Minibinder design against a DUF1214 domain-containing protein

The target is a DUF1214 domain-containing protein from Actinomycetes.

Target sequence: MRHTIEVYVDPGIRIDNGWLVDPNIGVYGDDYLRRASTAAKGLGANRPESAAYPTLFAAADDDGIPTRYRLTFAPGQAPPVDAFWSVTAYDGDGFLVPNDAEIYSVGHRIPVPPAPDGSLVLVIQHADPGPGVPAGSWLPIPDRGTFSLTLRLYAPRTEVLDGSWHPPPLVPVP

Starting binder sequence: QRYEELEREIREAYEEYGGSERNEELYEEAMEALEAQSKGKKPPYMPPPEEVAENFKFLFRKLQ

Co-folded model of the target and the binder:
Amino acid sequence: MRHTIEVYVDPGIRIDNGWLVDPNIGVYGDDYLRRASTAAKGLGANRPESAAYPTLFAAADDDGIPTRYRLTFAPGQAPPVDAFWSVTAYDGDGFLVPNDAEIYSVGHRIPVPPAPDGSLVLVIQHADPGPGVPAGSWLPIPDRGTFSLTLRLYAPRTEVLDGSWHPPPLVPVP
Amino acid sequence: QRYEELEREIREAYEEYGGSERNEELYEEAMEALEAQSKGKKPPYMPPPEEVAENFKFLFRKLQ
């Protein structure tokens, strides 16, 4: 996809619909949270699976024109977790994106209401999409440069771990 | 950011689910994470502070 940035990845990192699936990618804050989650899972074979952090890098603009994106979880394809999930946006340096609405993450504290067909649609763009977009659906990104999304999956179910569930692609819209 | 409110939420959850050695370690880690964020001393790719609090509250419950 022209609007998602293709990056070199170490061997062993999987790319799934543009998402990098590996905890090794530049995620210092996630390392703290991952440590706590891993330790709290207790004993046994599923200990390293306490959380998953797929990360996607993309361009915020096309020749100075901010790009609008959608991230759509098809009906029945919401992230399969026992705790909760979220999508957080970061600027090119990996810091939360400042914005007047103070929206840094979506998917958990304010639930994304499903569309009539049962899908969950995240509106990922710099500009406020206006009142026609449900509360909790808009995730602001920068108006230029590179940004990233981290999909955080707390207590992921087996479908995440074995790869039978796929995060949806980030899709630019006209 | 409402760090003082989040710290209270975490303390209340910790007190409700008891002071096991594991939950005590989680409590200390949660407080350190929130304090670092409140003072701007954070590495890149940190989760929002509300998410930190929610995850630790879940972990306290799961481990009892």

All structures and binding outcomes here come from computation, and none has been measured experimentally.

The first mutant is L26->I, in the binder's second helix, where the leucine has no consistent contact with the target. When introduced into this binder, L26->I is predicted to impair binding, and the complex can no longer be modelled with confidence. No lost contact accounts for this. Isoleucine branches close to the backbone and suits a helix less well than leucine, so the cost may lie in the binder's own fold. The starting design remains the current lead.

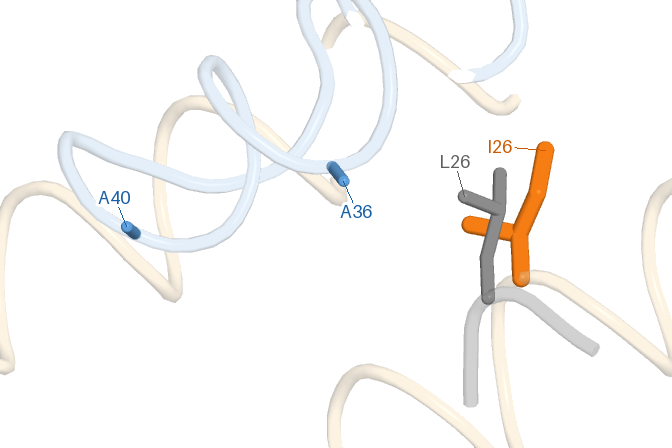
Close-up of L26->I, with the old side chain in gray, the new one in orange, and target residues A36 and A40 in blue. Only one of the repeated predictions is pictured each time, with dashes for its possible hydrogen bonds; the text goes by what most predictions agree on, which may be fewer bonds.

E50->D shortens an acidic side chain in the binder's third helix, where the glutamate lies against target R109. Predicted binding drops sharply, and the mutant has no reliable placement on the target. The charge is unchanged, which suggests that reach matters here, or that aspartate supports the helix less well. The mutation is dropped.

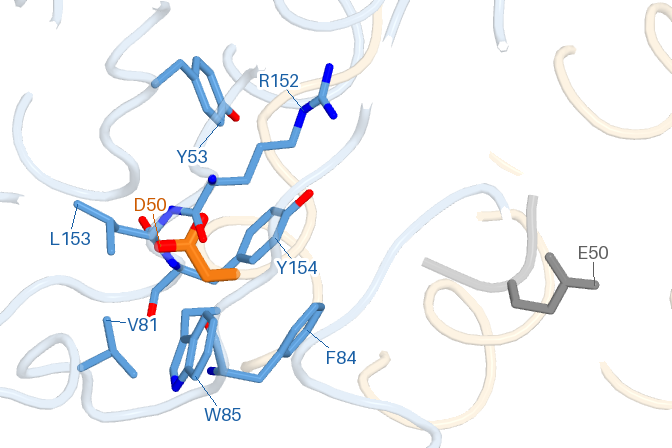
E50->D overlaid on the earlier design's pose, with target residues including F84, W85, R152 and Y154.

L6->F puts an aromatic ring into the binder's first helix, replacing a leucine that only grazes target R109. This mutant is predicted to bind less tightly than the current lead, and its position on the target is uncertain. So marginal a contact explains little, though the bulkier ring may disturb packing between the binder's helices. L6 stays.

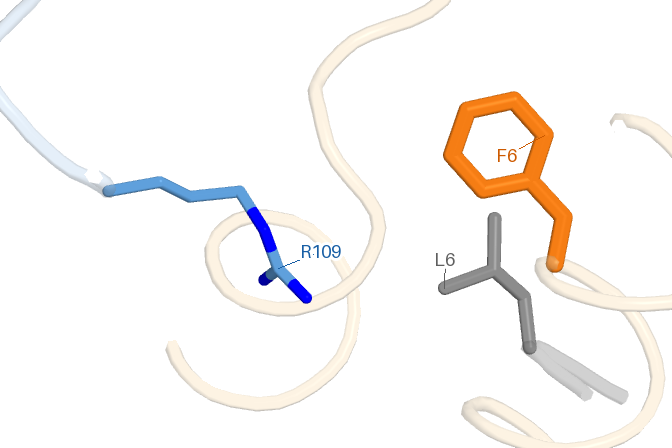
L6->F overlaid on the earlier design's pose, with target R109.

N55->W replaces a small polar residue in the third helix that rests against target L33, F84 and Y154. The mutant's predicted affinity for the target increases. The tryptophan keeps those neighbors and also reaches target E49, S50 and A83. Elsewhere, binder E32 forms a salt bridge with target R35, while binder F56 loses contact with target Y32. A broad indole ring probably covers this largely hydrophobic patch more fully than asparagine can. The mutant becomes the current lead.

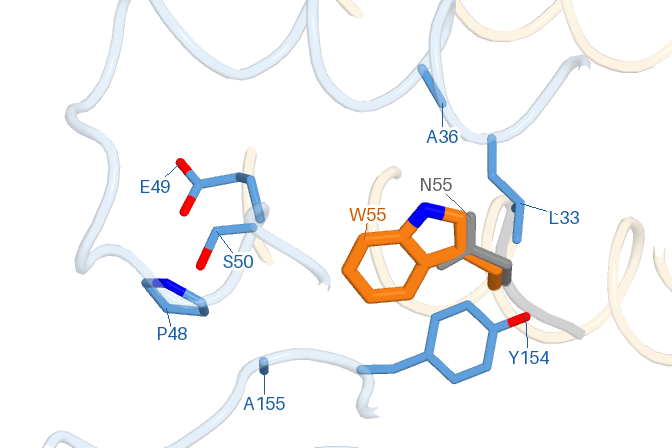
N55->W with target L33, A36, P48, E49, S50, Y154 and A155.

E51->D shortens a third-helix glutamate that sits against target F84 and Y154 and hydrogen bonds to target S86 and Y154. The computed verdict is improved binding. The aspartate preserves these interactions and adds a hydrogen bond to target H108, so the shorter side chain seems to position its carboxylate better among the surrounding donors. Binder R2 also settles against target Y104, and binder E9 forms a salt bridge with target R109, although binder K57 now brings its positive charge near that same arginine. E51->D joins N55->W in the current lead.

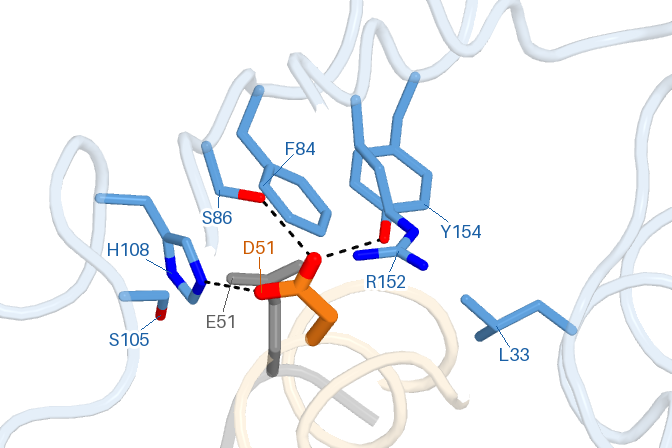
E51->D with target residues including F84, S86, H108, R152 and Y154.

F58->M exchanges a ring for a flexible hydrophobic chain further along the third helix, where the phenylalanine lies on target D82 and A83. When introduced into this binder, it is predicted to weaken binding severely. The methionine touches only target A83, and the loss spreads: binder D51 no longer rests on target F84, nor binder W55 on target A83. The flat, rigid ring may help seat this whole stretch of helix. F58 is retained.

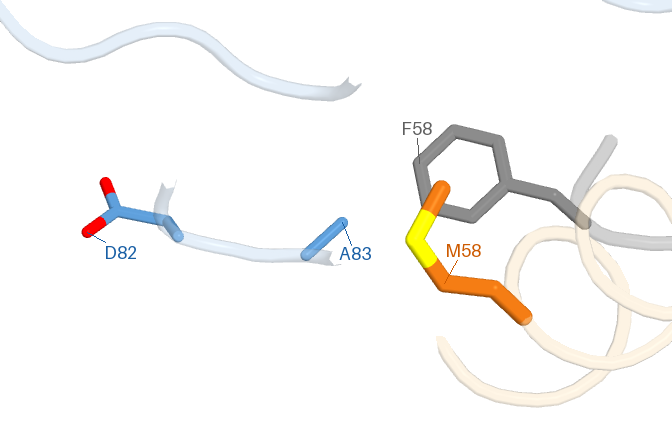
F58->M with target D82 and A83.

F58->K puts a positive charge at the same position, in place of the ring that covers target D82 and A83. Modelled binding falls steeply, and no dependable complex emerges. Lysine could in principle pair with target D82, but any such attraction apparently fails to replace the ring's packing. As with methionine, a flexible chain seems a poor substitute, and the current lead is unchanged.

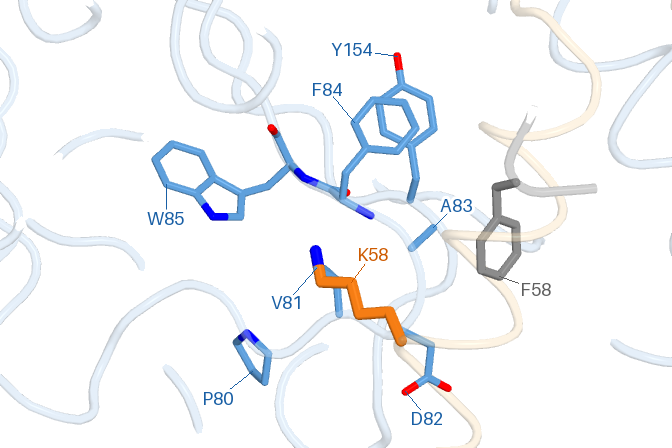
F58->K overlaid on the earlier design's pose, with target residues including D82, A83, F84 and Y154.

P44->R lies in the loop between the binder's second and third helices, where the proline rests on target G94 and F95. This mutant is expected to bind about as tightly as the current lead. The arginine keeps that packing and hydrogen bonds to the backbone of target D93, and binder P47 picks up target Y32. The new contacts may be offset by the loss of proline's rigidity, and an exposed hydrogen bond often adds little because water competes for it. The mutation is not carried forward.

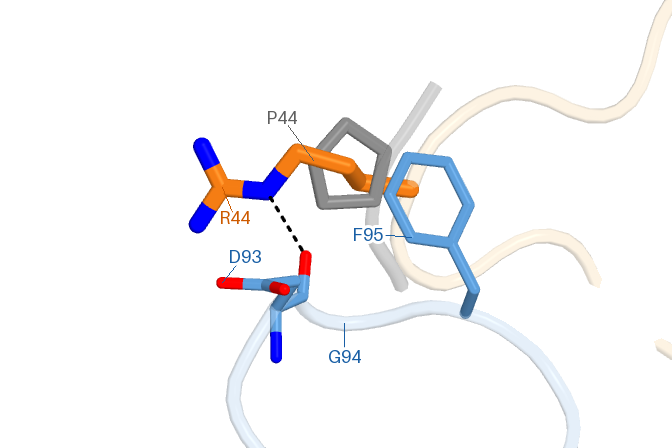
P44->R with target D93, G94 and F95.

V52->R places a long, charged side chain in the third helix, where the valine just brushes target L33. The mutant's predicted affinity decreases greatly, and the model cannot settle on a bound arrangement. Although the valine contributes little direct contact, it probably occupies a tight, nonpolar space with no room for arginine and no partner for its charge. V52 stays.

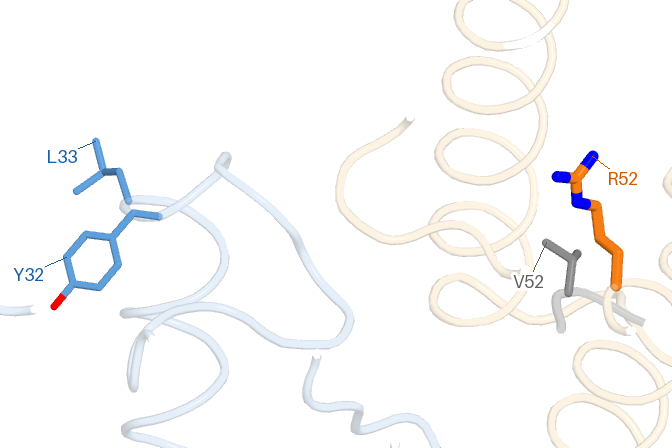
V52->R with target Y32 and L33.

F56->Y adds a hydroxyl to a third-helix ring that sits against target A36. The predicted verdict is improved binding. The tyrosine rests on target A36 just as the phenylalanine does, so the contacts offer no clear explanation. The hydroxyl may simply suit a partly polar edge of the interface. The current lead now carries E51->D/N55->W/F56->Y.

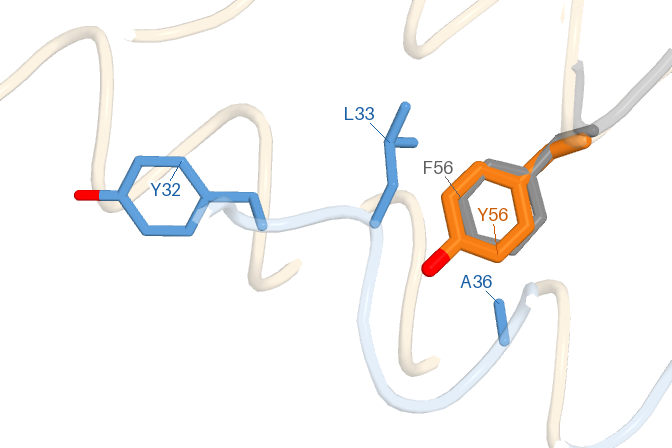
F56->Y with target Y32, L33 and A36.

A33->I enlarges a residue in the binder's second helix that lies against target Y32. In this binder, the mutation is predicted to impair binding heavily, leaving no trustworthy model of the complex. Alanine lets a helix approach an aromatic ring closely, and the bulky, branched isoleucine probably crowds the tyrosine or the neighboring binder residues. The alanine is kept.

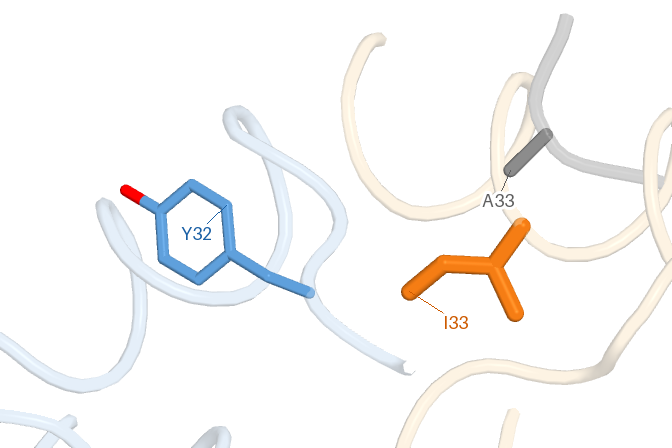
A33->I with target Y32.

F58->K is next tested in the lead that contains Y56, where the phenylalanine touches target A155 as well as D82 and A83. Computed binding again goes down sharply, with no convincing placement of the binder. The result holds in both backgrounds, which supports the inference that this site needs the ring's broad nonpolar face. The mutation is discarded.

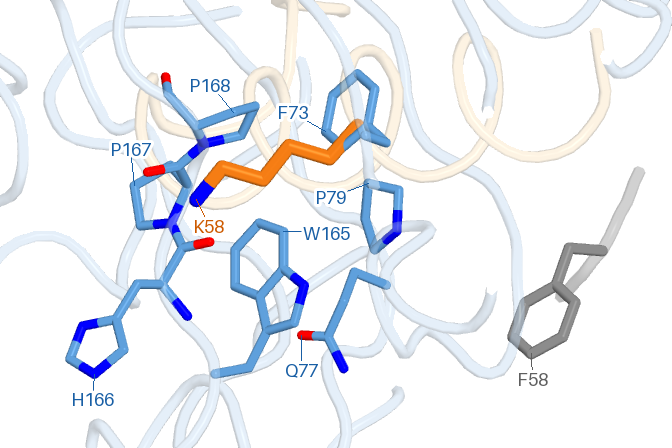
F58->K overlaid on the earlier design's pose, with target residues including F73, P79, W165 and H166.

L26->I is also tested in this lead, where the second-helix leucine still has no lasting contact with the target. The mutant is predicted to bind far less tightly than the current lead, and its bound position is again unresolved. Interface contacts do not explain this, and an effect on the binder's helix or internal packing remains the plausible cause. L26 stays.

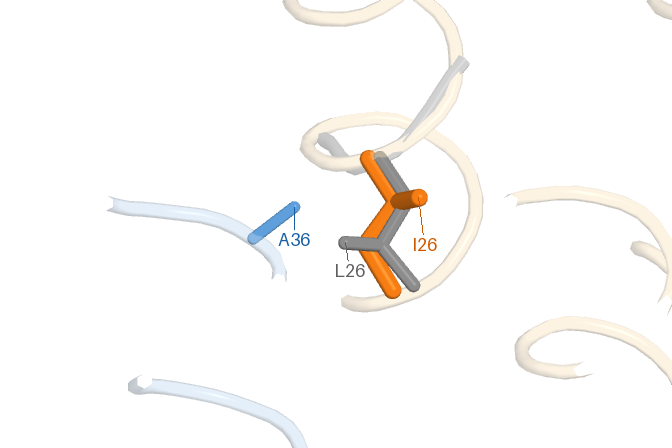
L26->I overlaid on the earlier design's pose, with target A36.

D51->L substitutes a nonpolar side chain of similar shape for the aspartate, which packs against target F84 and Y154 and hydrogen bonds to target S86, H108 and Y154. Predicted affinity decreases by a large margin, and the complex loses its well-defined arrangement. Leucine might suit the aromatic neighbors, but it cannot accept hydrogen bonds and would presumably leave the target's polar groups covered and unpaired. The current lead keeps D51.

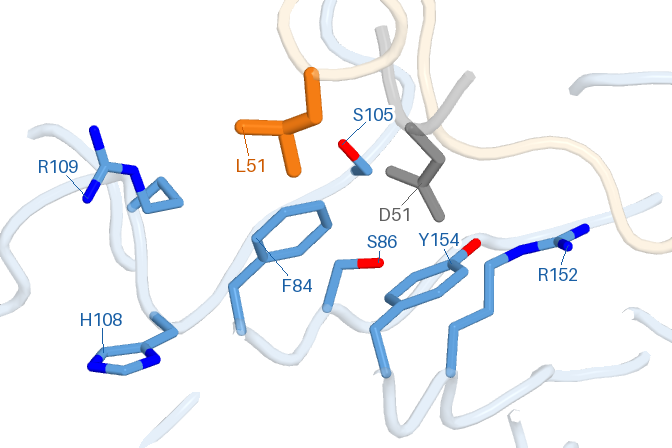
D51->L with target residues including F84, S86, H108, R152 and Y154.

L59->I moves the branch point of a side chain late in the third helix, where the leucine touches target A40. The modelled verdict is reduced binding. The isoleucine makes no consistent contact with the target, and binder W55 loses its contact with target A83. Branching nearer the backbone probably costs the reach needed to meet the target's helix and may nudge the binder's own. The mutation is not kept.

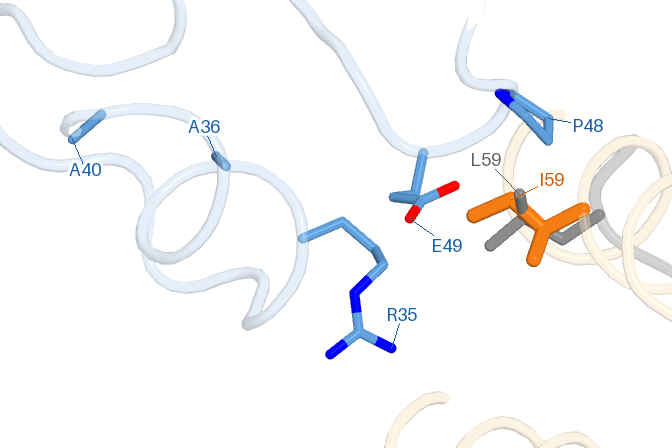
L59->I with target R35, A36, A40, P48 and E49.

D51->K reverses the charge of the residue that hydrogen bonds to target S86, H108 and Y154 and lies against F84. When introduced into this binder, it is predicted to impair binding drastically, and the binder cannot be placed with any certainty. Lysine is long, donates hydrogen bonds without accepting them, and would bring positive charge near target R152. Taken with the glutamate, aspartate and leucine results, this points to a pocket that prefers a compact carboxylate. D51 stays.

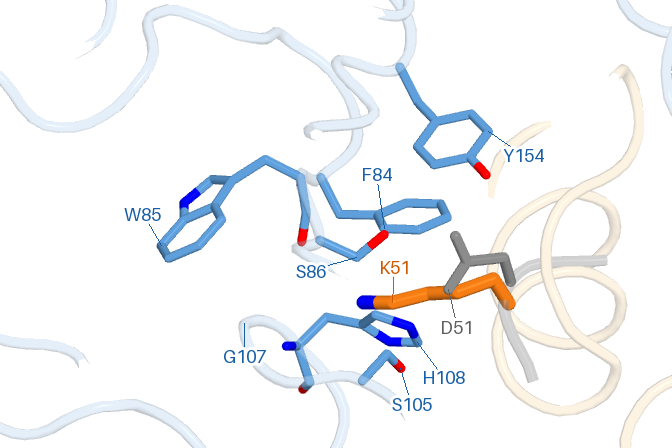
D51->K overlaid on the earlier design's pose, with target residues including F84, S86, H108 and Y154.

M46->Q makes a binder loop residue polar. The methionine lies against target Y32, and its backbone hydrogen bonds to target Y90. Predicted binding goes down steeply. The glutamine keeps the backbone hydrogen bond but loses the contact with target Y32, and the binder shifts on the target. The nonpolar side chain seems to help hold the loop in position in a way that the backbone bond alone cannot. M46 is retained.

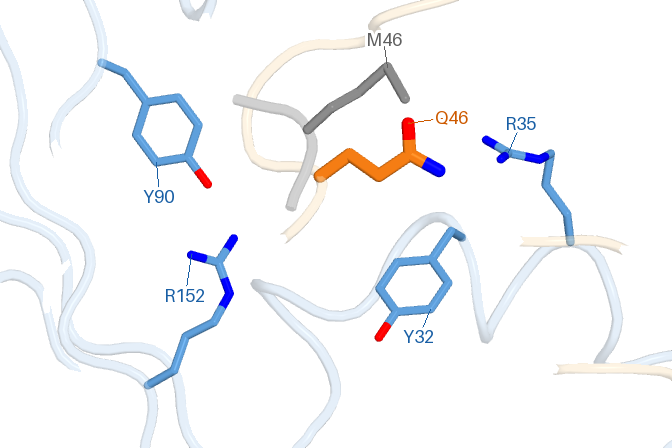
M46->Q with target Y32, R35, Y90 and R152.

P43->L changes a proline in the same loop that makes only glancing contact with target F95. This mutant is predicted to bind more tightly than the current lead. The leucine rests on target G29, binder K42 and P44 gain contact with target F95, and binder E29 forms a salt bridge with target R35. Leucine probably fills space over the glycine, while removing the proline may let the loop settle closer to the target. The mutation is carried forward.

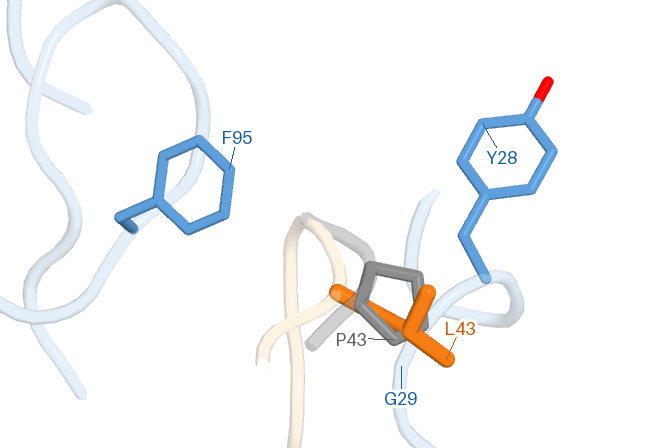
P43->L with target Y28, G29 and F95.

The best design overall carries P43->L/E51->D/N55->W/F56->Y. Its interface is modelled with confidence, and its predicted binding is far better than that of the starting design.

Final binder sequence: QRYEELEREIREAYEEYGGSERNEELYEEAMEALEAQSKGKKLPYMPPPEDVAEWYKFLFRKLQ

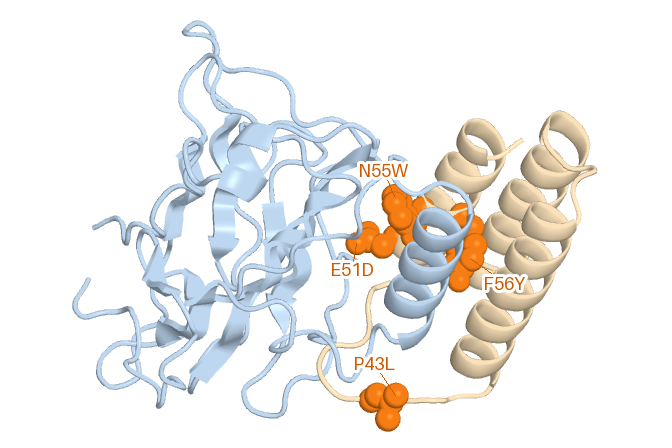
The final complex, with the target in pale blue, the binder in pale orange, and side chains that differ from the start as orange spheres.

For this target, the predictions favor a helix that pairs a short acid with aromatic side chains. Binder position 51 does best as aspartate, hydrogen bonding to target S86, H108 and Y154. Position 55 favors tryptophan, which in the final model spans target L33, S37, A83, F84, Y154 and A155, and position 58 favors phenylalanine over target P48, D82, A83 and A155. Tyrosine is preferred at 56, where in the final model it rests on target A36 and hydrogen bonds to the backbone of target Y32. Glutamate at 50, against target R109, and leucine at 59 are favored over their close relatives.

The binder's loop supplies the other main part of the modelled interface. Binder Y45 lies against target Y28, Y90 and G94 and uses its backbone to hydrogen bond with target G94 and R152, though it is never mutated here. The predictions favor leucine at 43 and methionine at 46, while 44 accepts proline or arginine. At the edges, binder E9 and E29 pair with target R109 and R35.

The changes predicted to weaken binding are a nonpolar or positive residue at binder position 51, a flexible chain at 58, a polar amide at 46, and added bulk at 6, 33 or 52. Even conservative swaps, such as aspartate at 50 or isoleucine at 26 or 59, are disfavored, and positions that make little contact with the target cannot be assumed free to change.